# Nanobody design against an Emalynvirus helix-turn-helix protein

The nanobody covered two helical stretches and their connecting loop on a helix-turn-helix DNA binding domain protein from Emalynvirus. This surface combined small and aliphatic side chains with several acidic residues and a pair of arginines.

Target sequence, possibly a single domain of the protein: MEERTRAHTILREAFSATPHDISAYDLYDLVVNRRGISETTYRKAKKDMCLKSYRVGKKWYIKNPEKNIVTSLEDDIEKALIPLARGVEWEDFLSATKIALKRVRAL

Starting nanobody (VHH): QVQLVESGGGLVQAGGSLRLSCAASGFTSSSSHKAWYRQAPGKEREWVAAILGSEGSTKYADSVKGRFTISRDNAKNTVYLQMNSLKPEDTAVYYCYVVDSGSYWGQGTQVTVSA

Predicted starting complex, target first:
């Protein structure tokens, strides 16, 4: 499993401990320091998930993403995609997936 | 890998107190996020409290604020939930949840609060 996909999973796990926002330090510490995701991949994964940051006093926080029906559908899709993505470069898999989605929508 | 063992549940009268414990095997990280969830019969599992990361920030559901206190002992790899002023609506199976090297659930411990 590619590091970027692993990072998305770890980010969802981190926010599953609370519906509240998590400090930027605690999120970084778990994902980068504890789980070993590179800083570059961490930054990209936060952008992929559209995570928003804000400041209260001197501390930065990451807003807990919404996790309702969309999150459940995402889990089902991810489970289906994992076996298809094995052994494929991420950019190639992404390109093929975009094409397939356009075809599905046209049905 | 990581196993969570919960204890401290039981039957108590309304207004009483209980202290739940969740001991983790193999935990050494202060970076972990630890939480308590509960599930009453016929209801969705609901979040109760969390203690987050090395800063140890605590968060509580509105329904338990001022009555419940989450704490931890990192040397013992244990998280606690002190539950005071218990109400019948606190009756549920309480689950320990830990995010560290992965995400792990405990087996649950029953808390029953009689009127």
């Amino acid at each position: 499993m590619e590091e970027r996909t692993r990072a998305h999973t770890i980010l969802r796990e981190a926010f599953s401990a609370t519906p509240h926002d998590i400090s930027a330090y605690d999120l970084y510490d778990l994902v980068v320091n504890r789980r070993g995701i590179s800083e570059t991949t961490y930054r990209k994964a936060k952008k992929d998930m559209c995570l928003k940051s804000y400041r209260v006093g001197k501390k930065w926080y990451i807003k807990n993403p919404e996790k309702n029906i969309v999150t459940s559908l995402e889990d089902d899709i991810e489970k289906a995609l994992i076996p298809l993505a094995r052994g494929v470069e991420w950019e190639d898999f992404l390109s093929a997936t975009k094409i397939a989605l356009k075809r599905v929508r046209a049905l | 890998q990581v196993q969570l063992v919960e204890s401290g549940g039981g039957l108590v009268q309304a207004g009483g107190s209980l202290r739940l414990s969740c001991a983790a095997s193999g935990f050494t990280s202060s970076s972990s996020h630890k939480a308590w969830y509960r599930q009453a019969p016929g209801k969705e599992r609901e979040w109760v409290a969390a203690i987050l990361g090395s800063e140890g920030s605590t968060k509580y559901a509105d329904s338990v604020k001022g009555r419940f206190t989450i704490s931890r002992d990192n040397a013992k790899n244990t998280v606690y939930l002190q539950m005071n002023s218990l109400k019948p609506e606190d009756t549920a199976v309480y689950y320990c949840y830990v995010v560290d090297s992965g995400s792990y659930w405990g087996q649950g411990t029953q808390v029953t609060v009689s009127a």

Numbering is sequential along each chain and follows no antibody scheme. All substitutions were in the binder, and target residues are labelled as such.

At the start, CDR1 and CDR3 both reached the target's first helical stretch (Glu13 to Ala17) and its second (Tyr25 to Arg35). CDR2 met the connecting loop and the beginning of the second stretch, while framework Tyr37 and Trp47 hydrogen-bonded to the target backbone. All structures were computed, and every effect described rests on a prediction model's assessment of the interface, with nothing measured.

## 1. Asp100 to Glu

Changing Asp100 to Glu in CDR3 gave a variant that underperformed the starting design in silico by a wide margin. Asp100 had formed a salt bridge with target Arg34 and a backbone hydrogen bond to target Arg35, whereas the variant could not be placed reliably. Glutamate keeps the charge but adds a methylene, which suggests that reach mattered here.

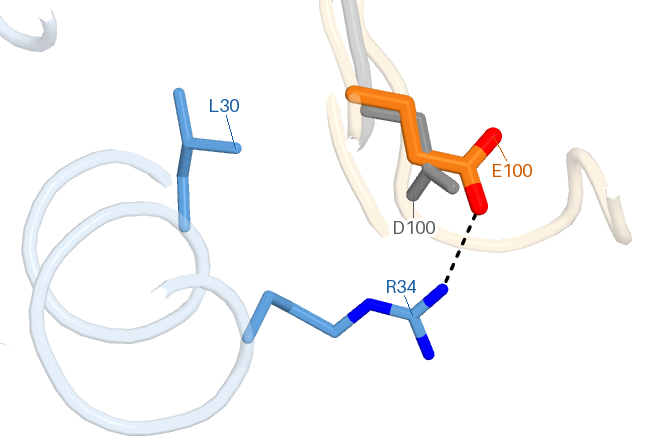
Asp100 to Glu beside target Leu30 and Arg34, with the old side chain gray, the new one orange and the target's residues blue. Throughout, dashed lines are the polar contacts of just the one model drawn; the discussion ignores those that don't recur across predictions.

## 2. Ser54 to Arg and Ser101 to Thr

With Ser54 to Arg in CDR2 and Ser101 to Thr in CDR3, the variant outperformed the starting design in silico and became the running best. Ser54 had only grazed the target. Arg54 lay against target Tyr25, made a backbone hydrogen bond to target Asp26 and formed a salt bridge with target Asp29. Thr101 kept the backbone bond to target Arg35.

Elsewhere, target Arg34 gained contact with binder Phe27 and a hydrogen bond from binder Ser29, and binder Glu55 added a backbone bond to target Asp26. A long cationic side chain plausibly suited this acidic patch, although neither substitution was tested alone. Both were carried forward.

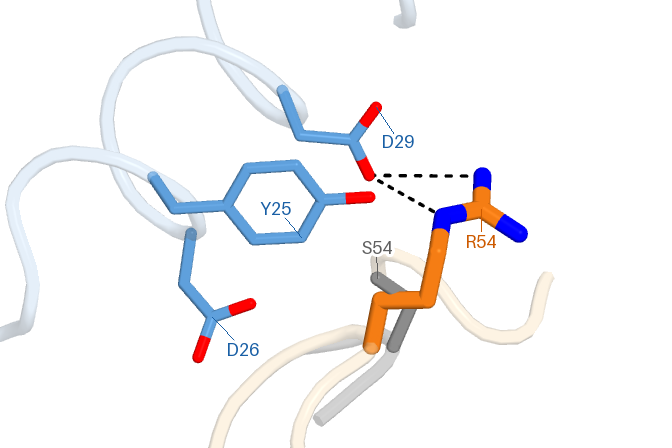
Ser54 to Arg with target Tyr25, Asp26 and Asp29.

## 3. Ser29 to Asp

Ser29 to Asp in CDR1 underperformed the running best in silico. Serine had hydrogen-bonded to target Arg34. Aspartate still touched that arginine but formed neither the hydrogen bond nor the salt bridge its charge might suggest. Binder His33 also lost its packing against target Ala14, and binder Tyr97 moved its hydrogen bond from target Ser16 to the backbone of target Glu13.

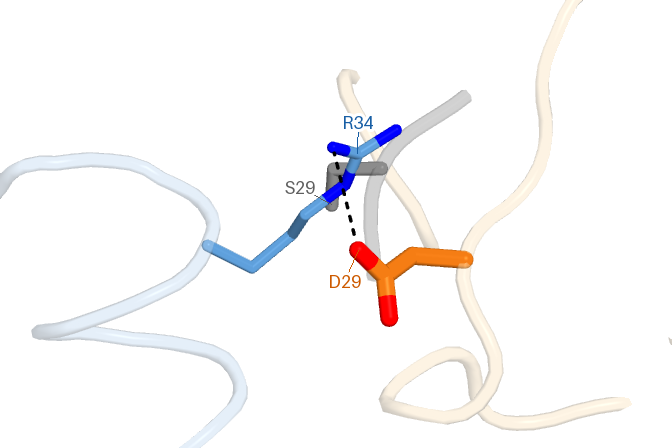
Ser29 to Asp next to target Arg34.

## 4. Ala35 to Trp

The variant carrying Ala35 to Trp in CDR1 heavily underperformed the running best in silico. The alanine methyl had rested on target Ala17, and with tryptophan no dependable complex was predicted. There was probably too little room for an indole ring where the two proteins came so close.

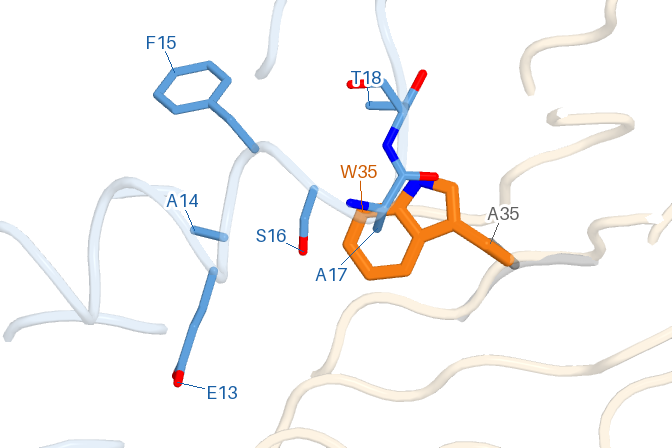
Ala35 to Trp, laid onto the earlier design's pose, with target Glu13 through Thr18.

## 5. Ala35 to Tyr and Leu52 to Gln

Together, Ala35 to Tyr in CDR1 and Leu52 to Gln in CDR2 greatly underperformed the running best in silico. The original residues had contacted target Ala17 and Thr18, respectively, and the variant's placement was uncertain. Crowding by tyrosine or the loss of leucine's nonpolar surface could each have been responsible.

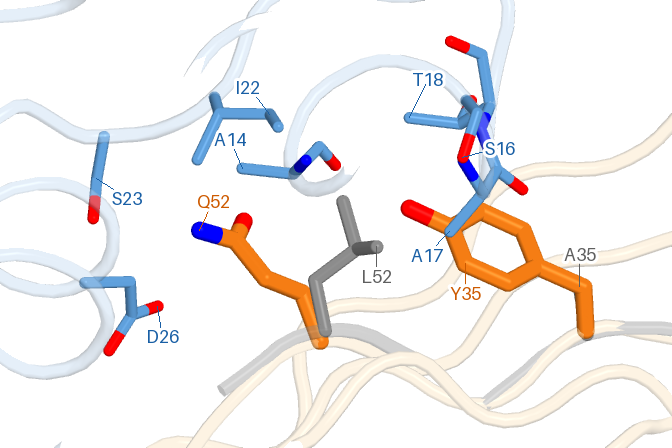
Ala35 to Tyr and Leu52 to Gln, overlaid on the earlier pose, with target Ala14, Ser16, Ala17, Thr18, Ile22, Ser23 and Asp26.

## 6. Leu52 to Phe and Gly102 to Ala

This variant paired Leu52 to Phe in CDR2 with Gly102 to Ala in CDR3, and in silico it underperformed the running best severely. Leu52 had leaned on target Thr18, while Gly102 had only brushed target Glu13 and Arg35. No trustworthy arrangement emerged afterward. The rigid ring may have fitted poorly, or CDR3 may have needed glycine's backbone freedom.

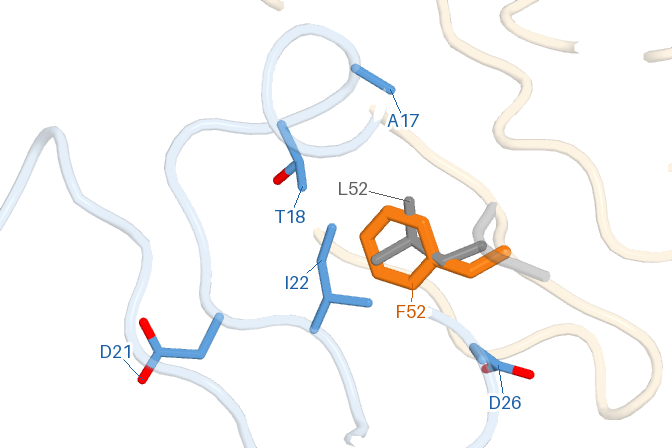
Leu52 to Phe, overlaid on the earlier pose, with target Ala17, Thr18, Asp21, Ile22 and Asp26.

## 7. Arg54 to Tyr

After the substitution of Arg54 to Tyr in CDR2, the design underperformed the running best in silico. Tyrosine preserved the packing against target Tyr25 and the backbone bond to target Asp26, but the salt bridge to target Asp29 disappeared. Binder Phe27 also lost contact with target Arg34. The comparison suggests that arginine's charge supplied something that bulk alone could not.

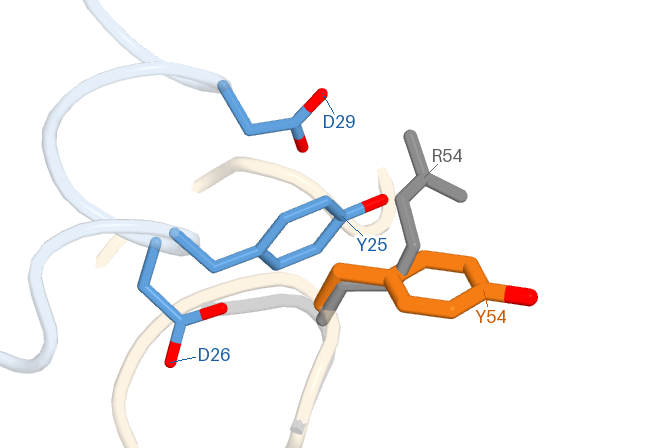
Arg54 to Tyr with target Tyr25, Asp26 and Asp29.

## 8. Ser31 to Asp and Gly102 to Ala

Ser31 to Asp in CDR1, combined with Gly102 to Ala in CDR3, underperformed the running best in silico by a large margin. Ser31 had hydrogen-bonded to target Asp29 and touched target Arg34, but the variant had no reliable bound position. Repulsion between the two aspartates is a reasonable explanation, though the lost glycine could also have contributed.

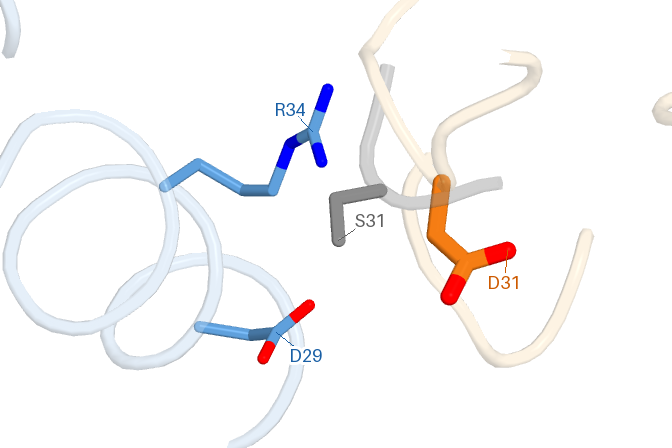
Ser31 to Asp near target Asp29 and Arg34.

## 9. Ser31 to Arg

Ser31 to Arg in CDR1 strongly underperformed the running best in silico. Arginine formed a salt bridge with target Asp29 in place of serine's hydrogen bond, but no longer touched target Arg34. Among other rearrangements, binder Ser29 lost its hydrogen bond to that same arginine. The long side chain apparently disturbed its surroundings more than the new charge pair could offset.

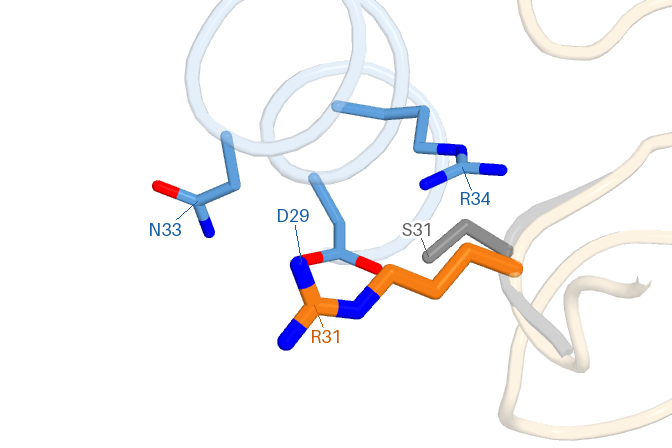
Ser31 to Arg near target Asp29, Asn33 and Arg34.

## 10. Ala35 to Val

With Ala35 to Val in CDR1, the nanobody greatly underperformed the running best in silico. Valine sat against target Ala17 just as alanine had, so the contacts did not explain the drop. Taken with the tryptophan and tyrosine variants, the result suggests little tolerance for anything larger than a methyl group.

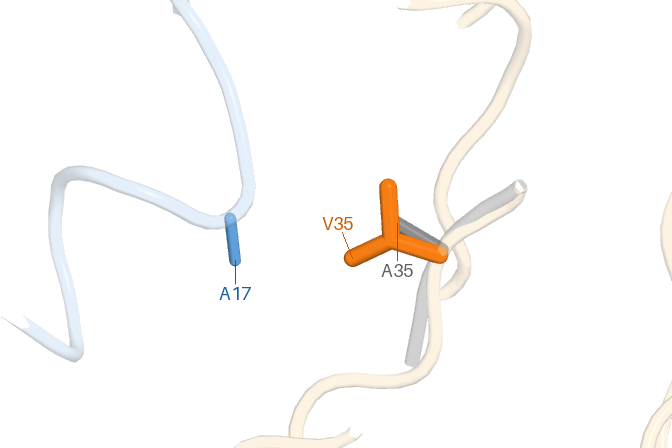
Ala35 to Val at target Ala17, with the old binder laid onto the new pose.

## 11. Ser29 to Leu

Changing Ser29 to Leu in CDR1 made the design underperform the running best sharply in silico. Serine's hydrogen bond to target Arg34 was gone, and leucine found no consistent contact. Binder Ser31 switched its hydrogen bond from target Asp29 to target Arg34, while binder Phe27 lost touch with that arginine. Since aspartate had also fared worse, a small hydroxyl side chain seemed to suit this polar spot.

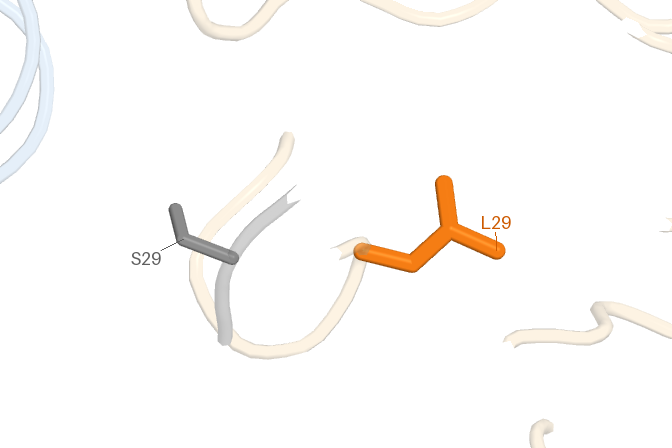
Ser29 to Leu, with the old binder laid onto the new pose and no target residue close enough to draw.

## 12. Ser31 to Pro and Gly102 to Ser

A variant with Ser31 to Pro in CDR1 and Gly102 to Ser in CDR3 severely underperformed the running best in silico. Its predicted complex was too uncertain to read contacts from. Proline lacks the hydroxyl that could bond to target Asp29, and both substitutions restrict the backbone, so either loop may have been at fault.

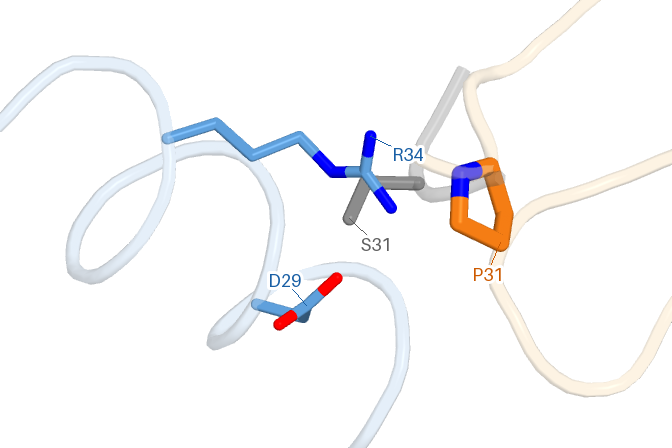
Ser31 to Pro beside target Asp29 and Arg34.

## 13. Gly53 to Asn and Lys59 to Leu

Two CDR2 substitutions, Gly53 to Asn and Lys59 to Leu, together underperformed the running best in silico by a wide margin. Gly53 had skimmed target Asp26 and binder Lys59 had lain against target His20, but the variant found no convincing placement. Asparagine may have strained the loop, or the shorter leucine may have matched the histidine poorly.

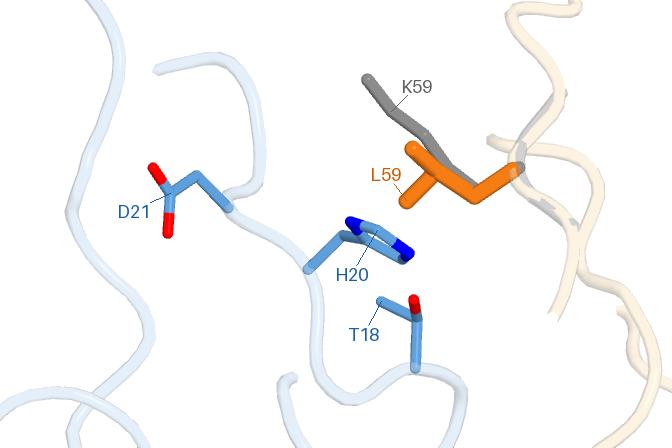
Lys59 to Leu, overlaid on the earlier pose, with target Thr18, His20 and Asp21.

## 14. Glu55 to Gly

Glu55 to Gly in CDR2 underperformed the running best in silico. Glutamate had hydrogen-bonded to target Ser23 and contacted target Tyr25 and Asp26, bringing two negative charges close together. Glycine removed that pairing but kept only the backbone bond to target Asp26. Losing every side-chain contact, or loosening the loop, probably outweighed the electrostatic relief.

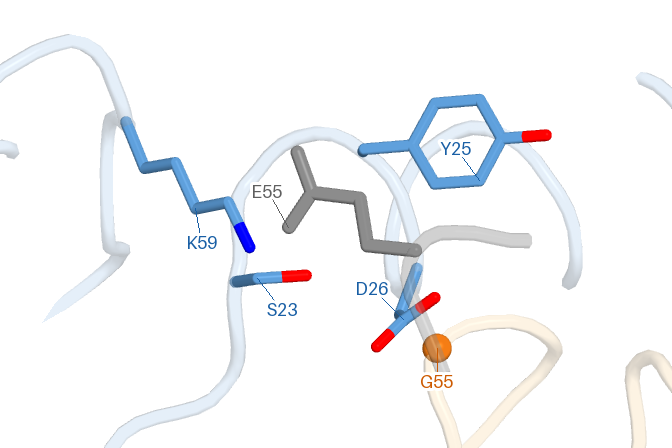
Glu55 to Gly with the target's Ser23, Tyr25, Asp26 and Lys59.

## 15. Tyr97 to Phe and Asp100 to Asn

When CDR3 received Tyr97 to Phe and Asp100 to Asn, the variant heavily underperformed the running best in silico. Although similar in shape, the new residues lacked the hydroxyl that had bonded to target Ser16 and the charge that had paired with target Arg34. The complex could not be modelled with confidence, and either loss might account for that.

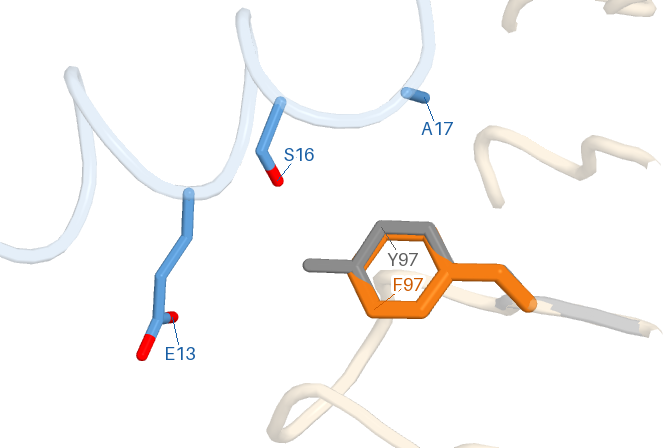
Tyr97 to Phe, overlaid on the earlier pose, with target Glu13, Ser16 and Ala17.

## 16. Ser29 to Leu and Gly53 to Arg

The combination of Ser29 to Leu in CDR1 and Gly53 to Arg in CDR2 greatly underperformed the running best in silico. Ser29 had bonded to target Arg34 and Gly53 had sat near target Asp26, while the variant's contacts remained unresolved. The leucine had already been very costly alone, so little could be inferred about the arginine.

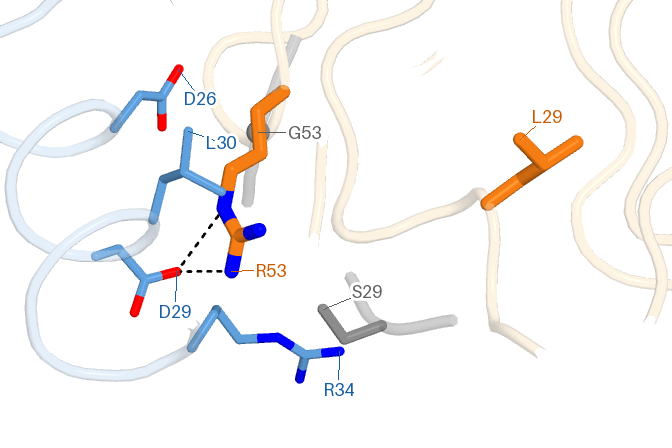
Ser29 to Leu and Gly53 to Arg with target Asp26, Asp29, Leu30 and Arg34.

## 17. Glu55 to Ser

Glu55 to Ser in CDR2 outperformed the running best in silico and was carried forward. Serine gave up glutamate's contacts with target Ser23 and Tyr25, but kept the backbone bond to target Asp26 and added a side-chain hydrogen bond to it. Binder Arg54 also gained packing against target Asp29. Glycine had removed the like charge too, so the benefit probably came from putting a hydrogen-bond donor in its place.

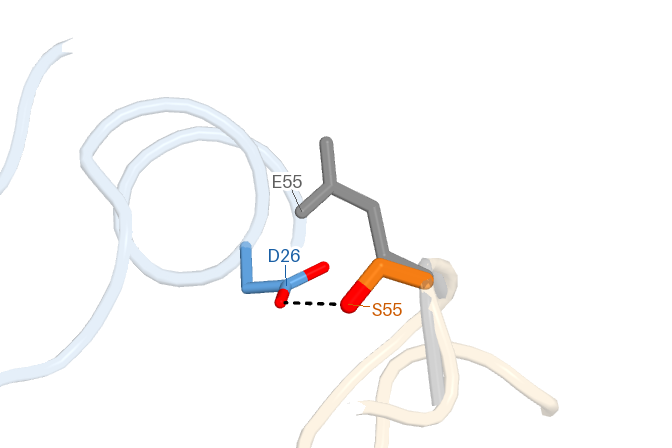
Glu55 to Ser at target Asp26, with the old binder laid onto the new pose.

## 18. Ser103 to Ala

With Ser103 to Ala in CDR3, the variant roughly matched the running best in silico, and serine was retained. Both residues rested against target Glu13, although binder His33 lost contact with target Ala17 in the variant. The hydroxyl appeared to contribute little in this background.

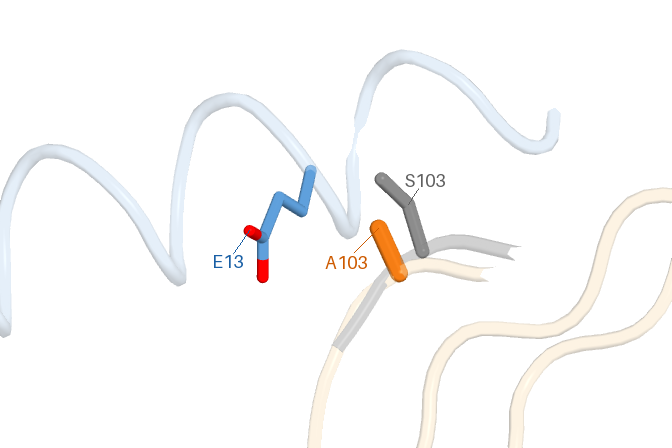
Ser103 to Ala next to target Glu13.

## 19. His33 to Phe

The variant carrying His33 to Phe in CDR1 outperformed the running best in silico and replaced it. Histidine had hydrogen-bonded to the backbone of target Ala14 and touched target Ala14, Ala17, Ile22 and Leu30. Phenylalanine lost the bond, kept the packing and extended it to target Asp26 and Leu27. A nonpolar ring likely suited this mostly aliphatic pocket better.

Nearby, binder Tyr97 shifted its hydrogen bond from target Ser16 to the backbone of target Glu13, and binder Ser103 gained one to that glutamate. Binder Arg54 lost its packing against target Asp29 but kept the salt bridge.

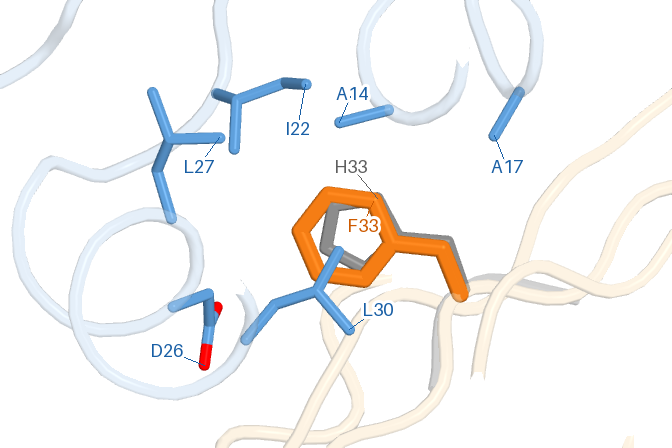
His33 to Phe among target Ala14, Ala17, Ile22, Asp26, Leu27 and Leu30.

## The final design

The overall best carried His33 to Phe, Ser54 to Arg, Glu55 to Ser and Ser101 to Thr. It far outperformed the starting design in silico, and its interface was predicted with confidence.

Final sequence: QVQLVESGGGLVQAGGSLRLSCAASGFTSSSSFKAWYRQAPGKEREWVAAILGRSGSTKYADSVKGRFTISRDNAKNTVYLQMNSLKPEDTAVYYCYVVDTGSYWGQGTQVTVSA

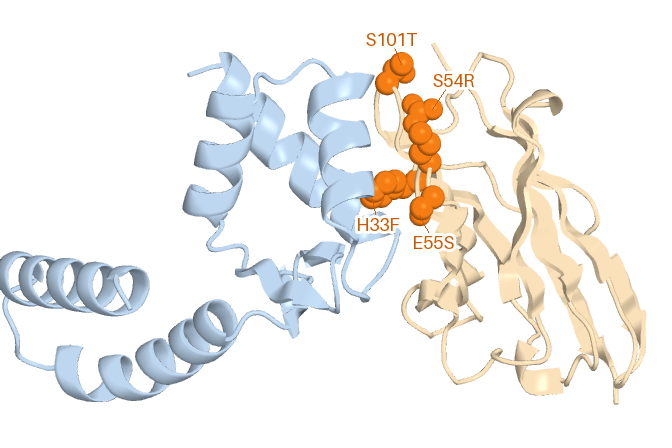
The whole final complex, with the target pale blue, the binder pale orange and the side chains that differ from the start as orange spheres.

## What this target wants from a binder

The predictions favored a nonpolar aromatic ring at binder position 33, against target Ala14, Ala17, Ile22, Leu27 and Leu30. Along the acidic patch, they favored arginine at 54 for target Asp29 and a small, neutral hydrogen-bond donor at 55 for target Asp26. Around target Arg34, they preferred serines at 29 and 31 and aspartate at 100.

The binder's Tyr37, Trp47, Leu52, Lys59, Tyr97 and Val99 covered the first helical stretch and the loop, though none was substituted alone. Position 101 bonded through its backbone with either serine or threonine, and 103 accepted alanine when tested.

The predictions argued against enlarging Ala35, lengthening Asp100 or removing the side chain at 55. Every variant replacing binder Gly53 or Gly102 also fared poorly, always alongside another substitution, so keeping those glycines is only a precaution. Opposite charge alone was a poor guide, as aspartate at 29 and arginine at 31 showed: at both positions, the predictions favored a small side chain that preserved the local hydrogen bonds.